The target is a dinitrogenase iron-molybdenum cofactor biosynthesis domain-containing protein from Ancylomarina.

Target sequence: MIAAIPVMSDTNEAQLSSKFARSPYFVLVDKSKKVYRFVKNPFANDEKGVGPKILTLLCQDNGVDAFIAFELGLKLQQLAKAKGLQFIILNENKKQLSDILKLMGID

Starting nanobody, numbered sequentially along the chain: QVQLQESGGGLVQAGGSLRLSCAASGSTTDIQPVGWYRQAPGKQRELVAVINFNLELYADSVKGRFTISRDNAKNTVYLQMDSLRPEDTAVYYCNAQAWDPGVQYYWGQGTQVTVSS

Backbone model:
Amino acid sequence: MIAAIPVMSDTNEAQLSSKFARSPYFVLVDKSKKVYRFVKNPFANDEKGVGPKILTLLCQDNGVDAFIAFELGLKLQQLAKAKGLQFIILNENKKQLSDILKLMGID
Amino acid sequence: QVQLQESGGGLVQAGGSLRLSCAASGSTTDIQPVGWYRQAPGKQRELVAVINFNLELYADSVKGRFTISRDNAKNTVYLQMDSLRPEDTAVYYCNAQAWDPGVQYYWGQGTQVTVSS
């Protein structure tokens, strides 16, 4: 299982992005292997159609099965549900990336 | 129209165990309990454990001691709490989700867990 987390920078101290589809970076976490990597979002500044583009980038190109975020826009939620993707919207918003990694059992 | 029934809280000595349960009921068939948050006096509500499909999240402070599980037939989520410590003392809130275009979250009224030393 590979989860995508939207982040503002490519460090472990990164704040989560409040905009999933327009996040500057994603971190892709392989929970079973306990590894992760950063991916730049080339679509963050596109005028339109960003949701489907980031779904292709994350799911088709990178094998992402799940999204973890503080916020996820309604249109993206609908697209994710239609594709059978899992998502968790955390009901707190003060954690940075390193804290989310700890919730997943990754130091 | 959505009801969350929390049970299993109480007073226990340190090192003891409790099992919390949260059953969702009401007029909607698509509401699902998904986890537990807790709030100690004077602190912010914090995530304890969440379960969704193949993904389980645990607060670092409870990892190895608490286990979340789900019974889909009963639409119930459980939190098995072992090796309880006084710092686990809090009100524990069930969190549930429902689809009403997009995920909407519901909270239980909370159940008190008190761990004495």

All structures here are predicted, and each effect comes from comparing computed interface scores rather than from measurement.

Round 1 applies N54D and W99F to the starting nanobody, the first incumbent. N54 in CDR2 grazes target Q86, while W99 in CDR3 lies against target Q77, Q78 and K81. Predicted binding is essentially unchanged, and the incumbent stays. D54 remains peripheral and F99 still rests on target K81, suggesting that a smaller aromatic ring can serve here.

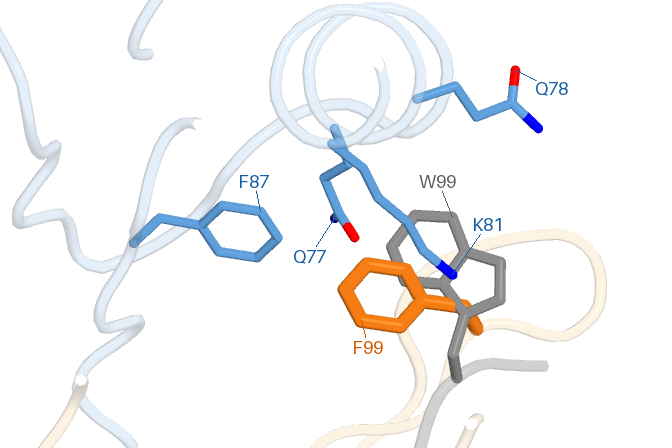
W99F beside target Q77, Q78, K81 and F87, with the old side chain gray, the new one orange and target residues blue. These views use one predicted model apiece and draw its polar contacts as dashes; the description keeps to bonds found in a majority of the models.

Round 2 changes two CDR2 leucines, L55S and L57T. L55 touches target M1, K31, I68 and I88, and L57 touches target I88, L103 and M104. Predicted affinity is far lower, and the variant cannot be placed reliably. Small hydroxyl side chains are probably poor cover for this largely nonpolar patch.

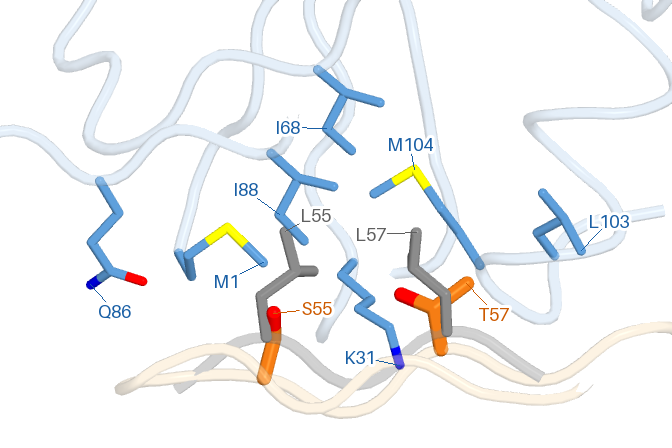
L55S and L57T, laid onto the incumbent's pose, near target M1, I68, I88, L103 and M104.

N52W and F53T follow in round 3. In CDR2, N52 hydrogen-bonds to the backbone of target F87 and touches I88, while F53 leans on target Q86. The score is about level, so neither change is kept. W52 gives up the backbone bond but lies against target Q86 and I88, and T53 hydrogen-bonds to Q86. These gains may offset the lost bond and weaker packing nearby.

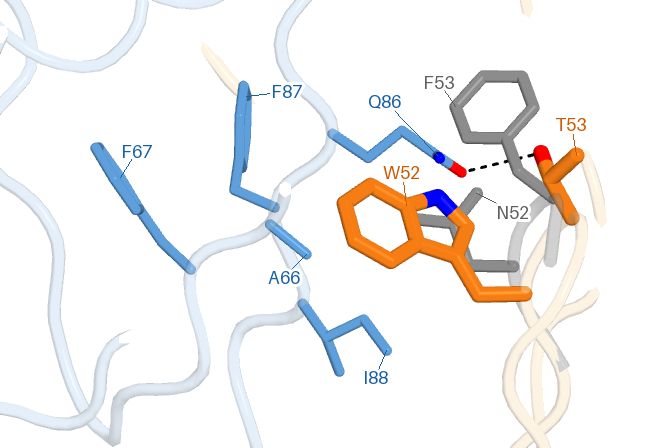
N52W and F53T beside target Q86, F87 and I88.

Round 4 combines L57F, Y58V and N95G. L57 covers the nonpolar patch, Y58 shares a backbone-to-backbone hydrogen bond with target L103, and N95 in CDR3 bonds to target N91. The variant is far inferior by the score. Its placement is uncertain, so contacts cannot show which change is responsible.

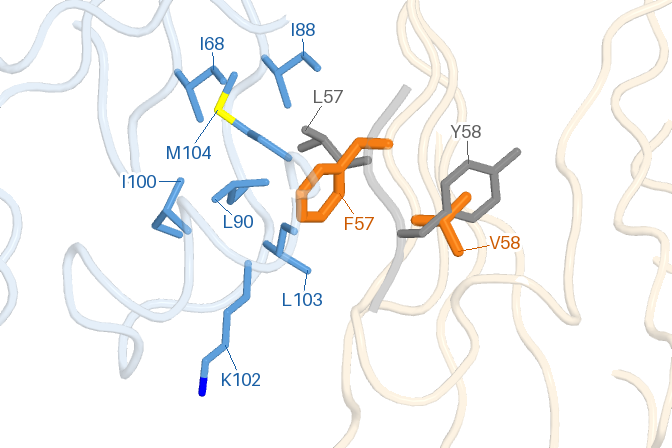
L57F and Y58V, laid onto the incumbent's pose, near target I68, I88, L103 and M104.

In round 5, A59M replaces a CDR2 residue that brushes target L103, and W99D replaces the ring beside target Q77, Q78 and K81. The pair is computed to be unfavorable, and no dependable binding geometry emerges. Aspartate could in principle pair with the lysine, but it offers little of the ring's packing surface.

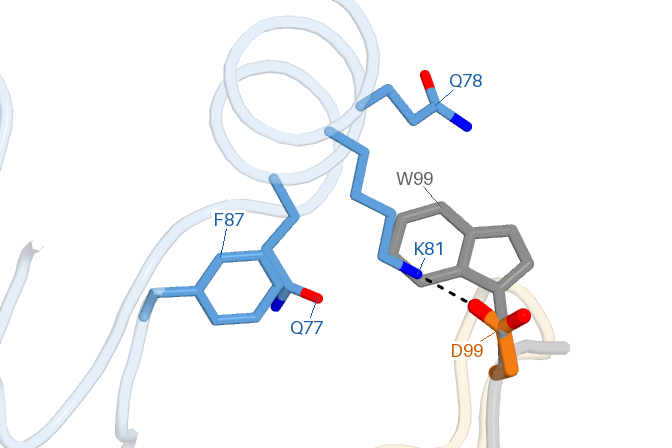
W99D near target Q77, Q78, K81 and F87.

Round 6 tries W99H at the same site, with E56A at a CDR2 residue that lightly touches target K31 and L103. Predicted binding is reduced, again without a reliable placement. Histidine may be too polar a substitute for tryptophan, although E56A could equally contribute.

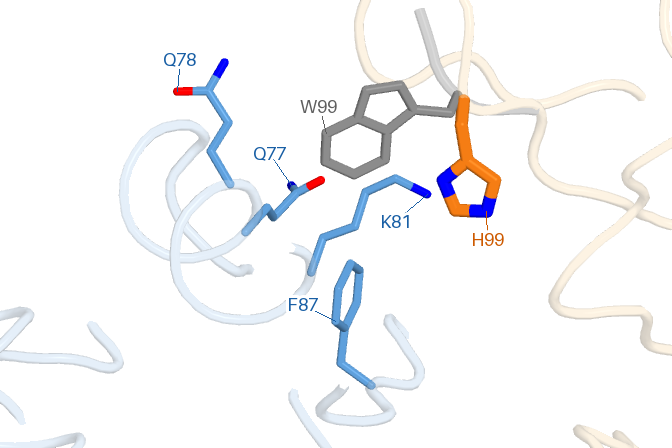
W99H, laid onto the incumbent's pose, near target Q77, Q78, K81 and F87.

Round 7 pairs N54D, at the fringe near target Q86, with Y58K, at the backbone bond to target L103. Predicted affinity is higher, and this becomes the incumbent. K58 keeps the bond, which needs no particular side chain. Elsewhere, binder D30 forms a salt bridge with target K81, P33 meets target I88, and the backbone of E56 bonds to target K31, while framework Y37 loses target N91. The benefit may come from a small resettling of the whole interface.

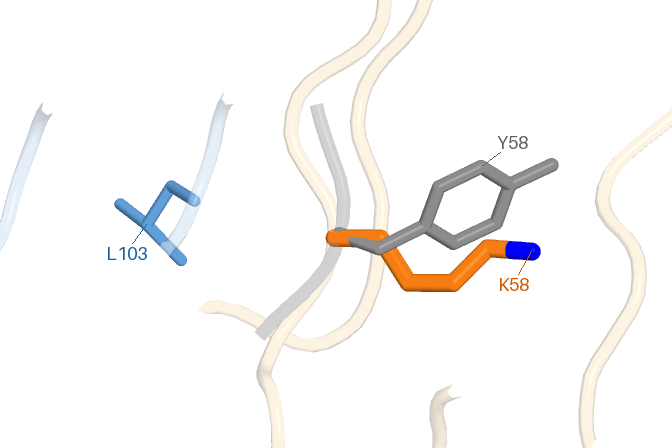
Y58K beside target L103.

L55V and K58A make up round 8. L55 now touches target M1, I68 and I88, and K58 holds the backbone bond to target L103. The result is inferior by the score. A58 preserves that bond, but V55 no longer reaches target I68, and binder Q97 loses its bond to the backbone of target I89. Valine may be too short for the patch.

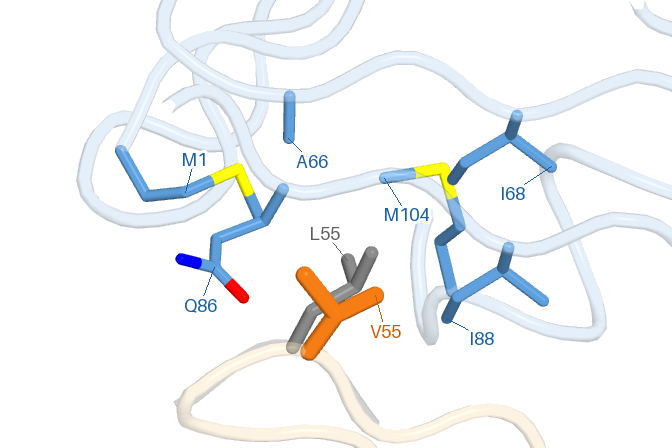
L55V near target M1, I68 and I88.

Round 9 introduces Q32G, at a CDR1 position with no lasting target contact, and W99F, at the ring against target Q77, Q78 and K81. Predicted binding is improved, and both changes join the incumbent. F99 touches the same residues as the tryptophan, and D54 settles against target M1. The contacts explain little, though glycine might let CDR1 adopt a more suitable shape.

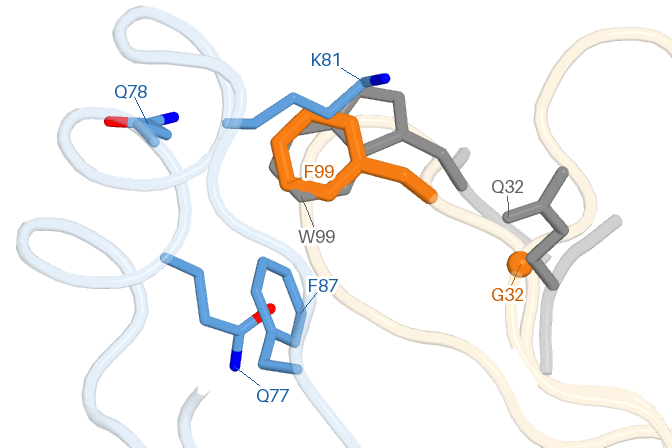
W99F and Q32G, with target Q77, Q78, K81 and F87.

Round 10 brings F53G, D100G and Y105Q. F53 leans on target Q86. In CDR3, D100 has no persistent partner, while Y105 bonds to the backbone of target I89 and lies against I89 and N91. The set is computed to be favorable and is carried forward. G53 only skims target Q86, but the backbone of G100 bonds to target Q77, and both Q105 and Y37 bond to target N91. Binder P33 also reaches target F87. Smaller side chains may let the loops seat better, though no single change can be credited.

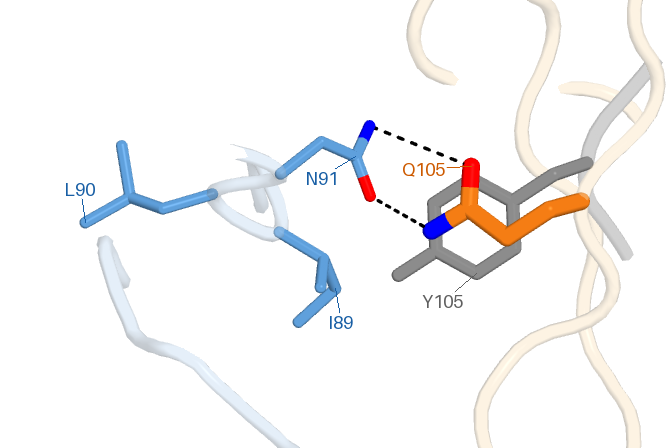
Y105Q beside target I89, L90 and N91.

Round 11 makes K58L and G100L, at residues whose backbones bond to target L103 and Q77, respectively. Predicted affinity falls. L58 keeps its bond, whereas L100 has no stable contact, and L55 slips off target A66 and F87. Glycine may permit a loop conformation that leucine resists.

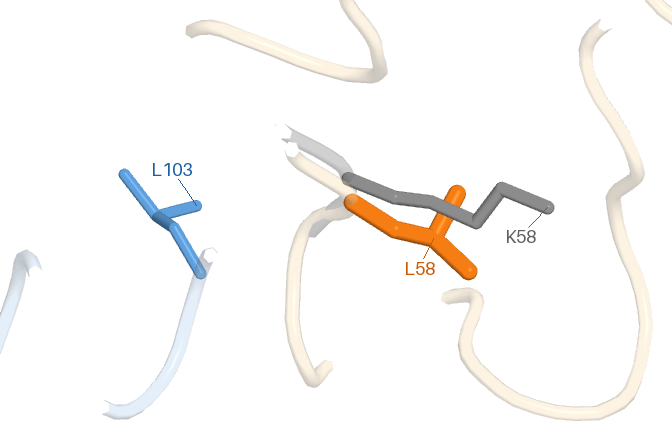
K58L beside target L103.

In round 12 the changes are G53E, next to target Q86, and L55I, at the leucine now touching target M1, A66, I68, F87 and I88. Predicted binding is reduced. E53 rests on target Q86, but I55 loses A66, I68 and F87, and N52 loses its bond to the target backbone. Isoleucine, like valine, branches close to the main chain, which may keep it from reaching as deeply as leucine.

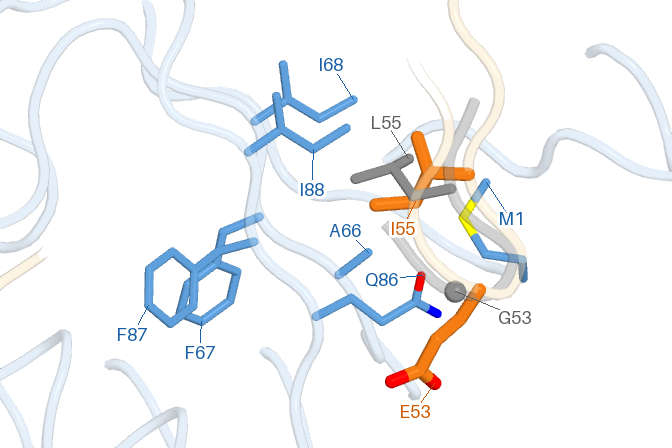
L55I and G53E near target M1, A66, I68, Q86, F87 and I88.

Round 13 restores tyrosine with K58Y, at the backbone bond to target L103, and adds P101I, where CDR3 grazes target L74. This is computed to be strongly unfavorable. Both positions keep their contacts, yet L55 loses target A66 and F87, and L57 loses target I68. The effect seems indirect, perhaps arising from tyrosine's bulk or the loss of proline's rigidity.

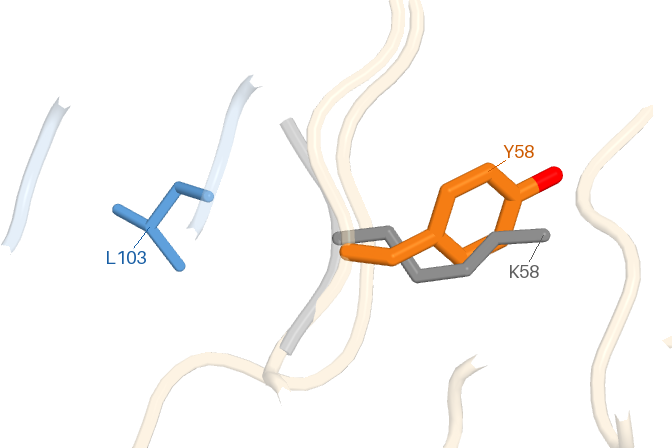
K58Y beside target L103.

Round 14 alters CDR3 with Q97L and F99G. Q97 touches target I89 and bonds to its backbone, while F99 lies against target Q77, K81 and F87. Predicted affinity is much lower. L97 contacts target F87 and I89, but its side chain cannot hydrogen-bond, and G99 scarcely reaches target K81. Binder G100 and V103 lose contacts too, so the ring and the glutamine may together support the loop.

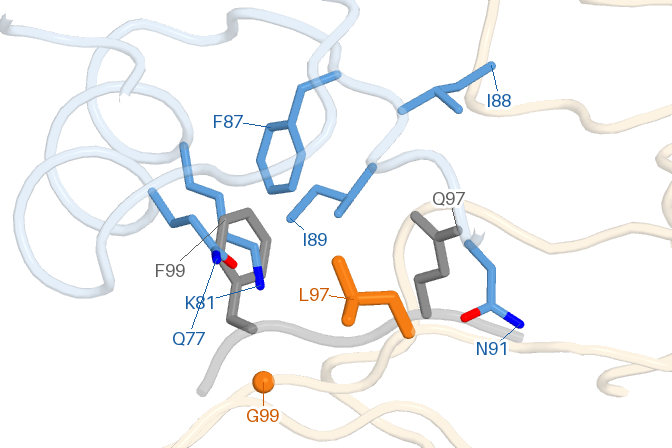
Q97L and F99G near target Q77, K81, F87 and I89.

Round 15 enlarges two CDR2 residues through V50I and L57W. V50 touches target I88, and L57 touches target I68, I88, L103 and M104. By the score, the variant is markedly inferior. I50 makes only glancing contact, and W57 spreads toward target M1 and K31 while leaving L103. The D30 salt bridge and the N52 bond to the target backbone disappear, suggesting that the extra bulk displaces the binder.

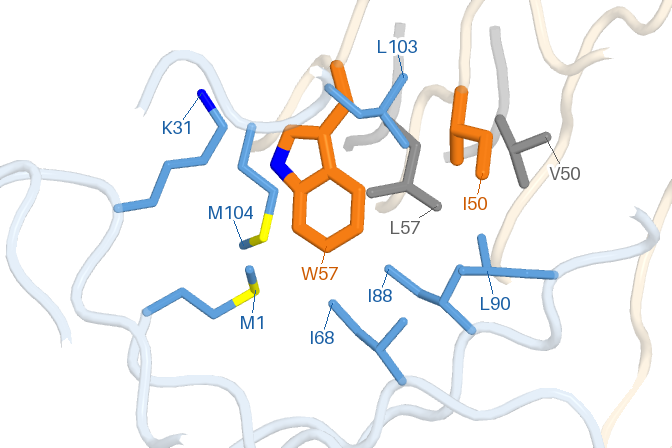
L57W and V50I near target M1, K31, I68, I88, L103 and M104.

Round 16 combines L55Y, K58E and G100F. L55 sits in the nonpolar patch, while the backbones of K58 and G100 bond to target L103 and Q77. The combination is computed to be unfavorable. Y55 hydrogen-bonds to target D65 and the backbone of I2, but abandons I68, F87 and I88. E58 keeps its bond, and F100 finds no lasting partner. The new polar contacts apparently fail to repay what is lost.

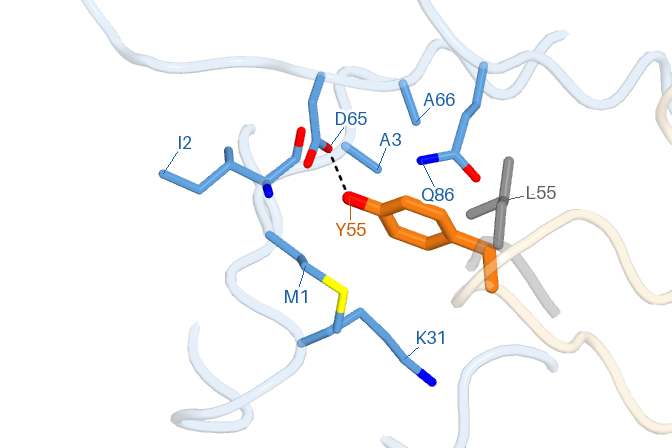
L55Y near target M1, I2, K31, D65, A66 and Q86.

K58Y returns in round 17, with F99H and V103T. K58 bonds to the backbone of target L103, F99 touches target Q77, K81 and F87, and binder V103 in CDR3 touches target Q77, F87 and I89. Predicted binding is sharply reduced. Y58 retains its bond, H99 loses target Q77, and T103 bonds to Q77 but no longer covers F87 and I89. Polar side chains probably suit this surface poorly, although K58Y confounds the comparison.

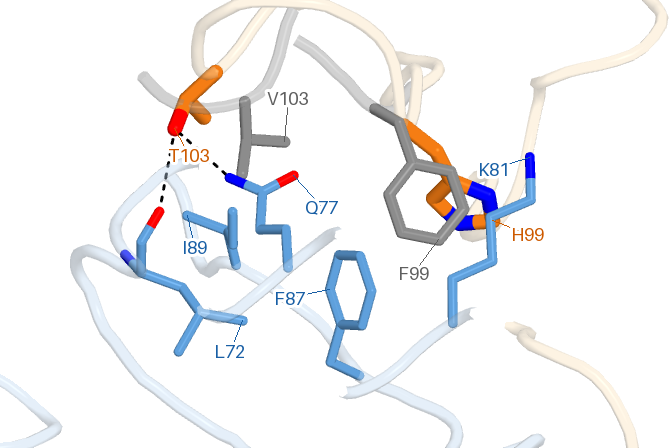
V103T and F99H near target Q77, K81, F87 and I89.

Round 18 tests L57G, at the leucine against target I68, I88, L103 and M104, with G100R, at the backbone bond to target Q77. Predicted affinity drops steeply. G57 merely brushes target K31 and L103, presumably leaving the patch underfilled. R100, like leucine and phenylalanine there, makes no persistent contact.

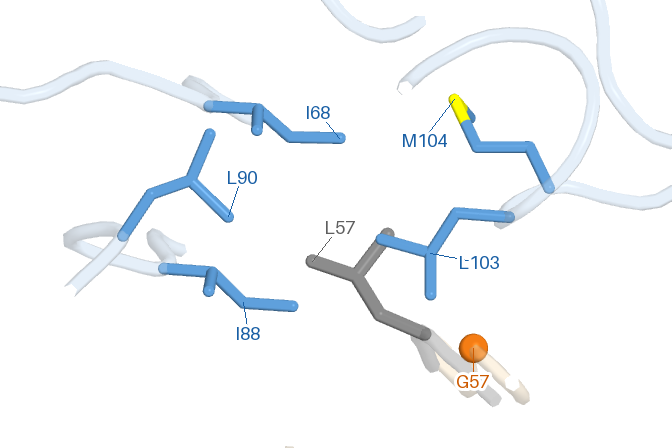
L57G near target I68, I88, L103 and M104.

Round 19 applies V50P, Q97N and F99R. V50 touches target I88, Q97 bonds to the backbone of target I89, and F99 lies against target Q77, K81 and F87. The variant is far inferior by the score and cannot be placed with confidence. Proline may distort the binder's strand, asparagine may fall short of its partner, and arginine brings positive charge near target K81, but these possibilities cannot be separated.

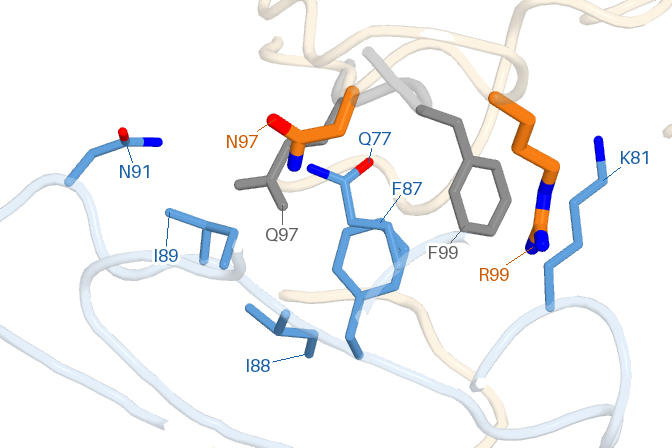
Q97N and F99R, laid onto the incumbent's pose, near target Q77, K81, F87 and I89.

The best design is the incumbent from round 10, carrying Q32G, F53G, N54D, Y58K, W99F, D100G and Y105Q. Its interface is confidently modelled, and its predicted affinity is far higher than that of the starting nanobody.

Final sequence: QVQLQESGGGLVQAGGSLRLSCAASGSTTDIGPVGWYRQAPGKQRELVAVINGDLELKADSVKGRFTISRDNAKNTVYLQMDSLRPEDTAVYYCNAQAFGPGVQQYWGQGTQVTVSS

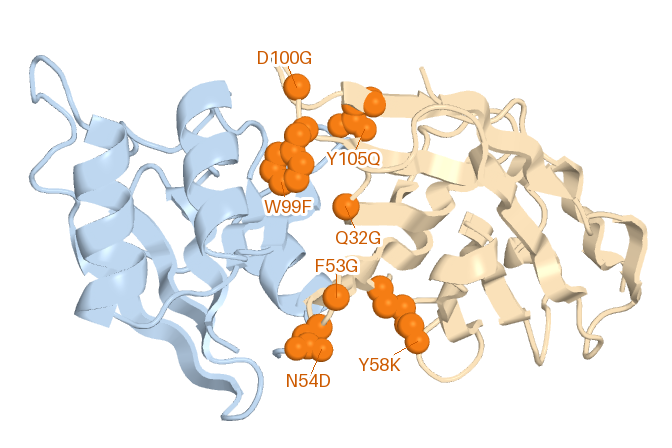
The final complex, with the target pale blue, the binder pale orange and side chains that differ from the start as orange spheres.

The predictions favor a binder that covers the target's nonpolar patch around I68, I88, L103 and M104 with closely fitted aliphatic side chains: leucines at 55 and 57, supported by V50. Beside target Q77, K81 and F87, they favor phenylalanine at binder position 99, with tryptophan workable in earlier designs, and nonpolar valine at 103.

Polar contacts frame this packing. Binder N52, K58 and Q97 bond to the target backbone at F87, L103 and I89, while Y37 and Q105 engage target N91 and D30 pairs with target K81. Lysine at 58 and glycine at 100 are the favored choices, although both make their bonds through the main chain.

Because changes were tested in groups, these preferences remain inferences. The predictions argue against shrinking, enlarging or rebranching the two leucines, putting polar residues or glycine at 99, adding bulk at 100, and trading nonpolar packing for new hydrogen bonds at the edge of the site.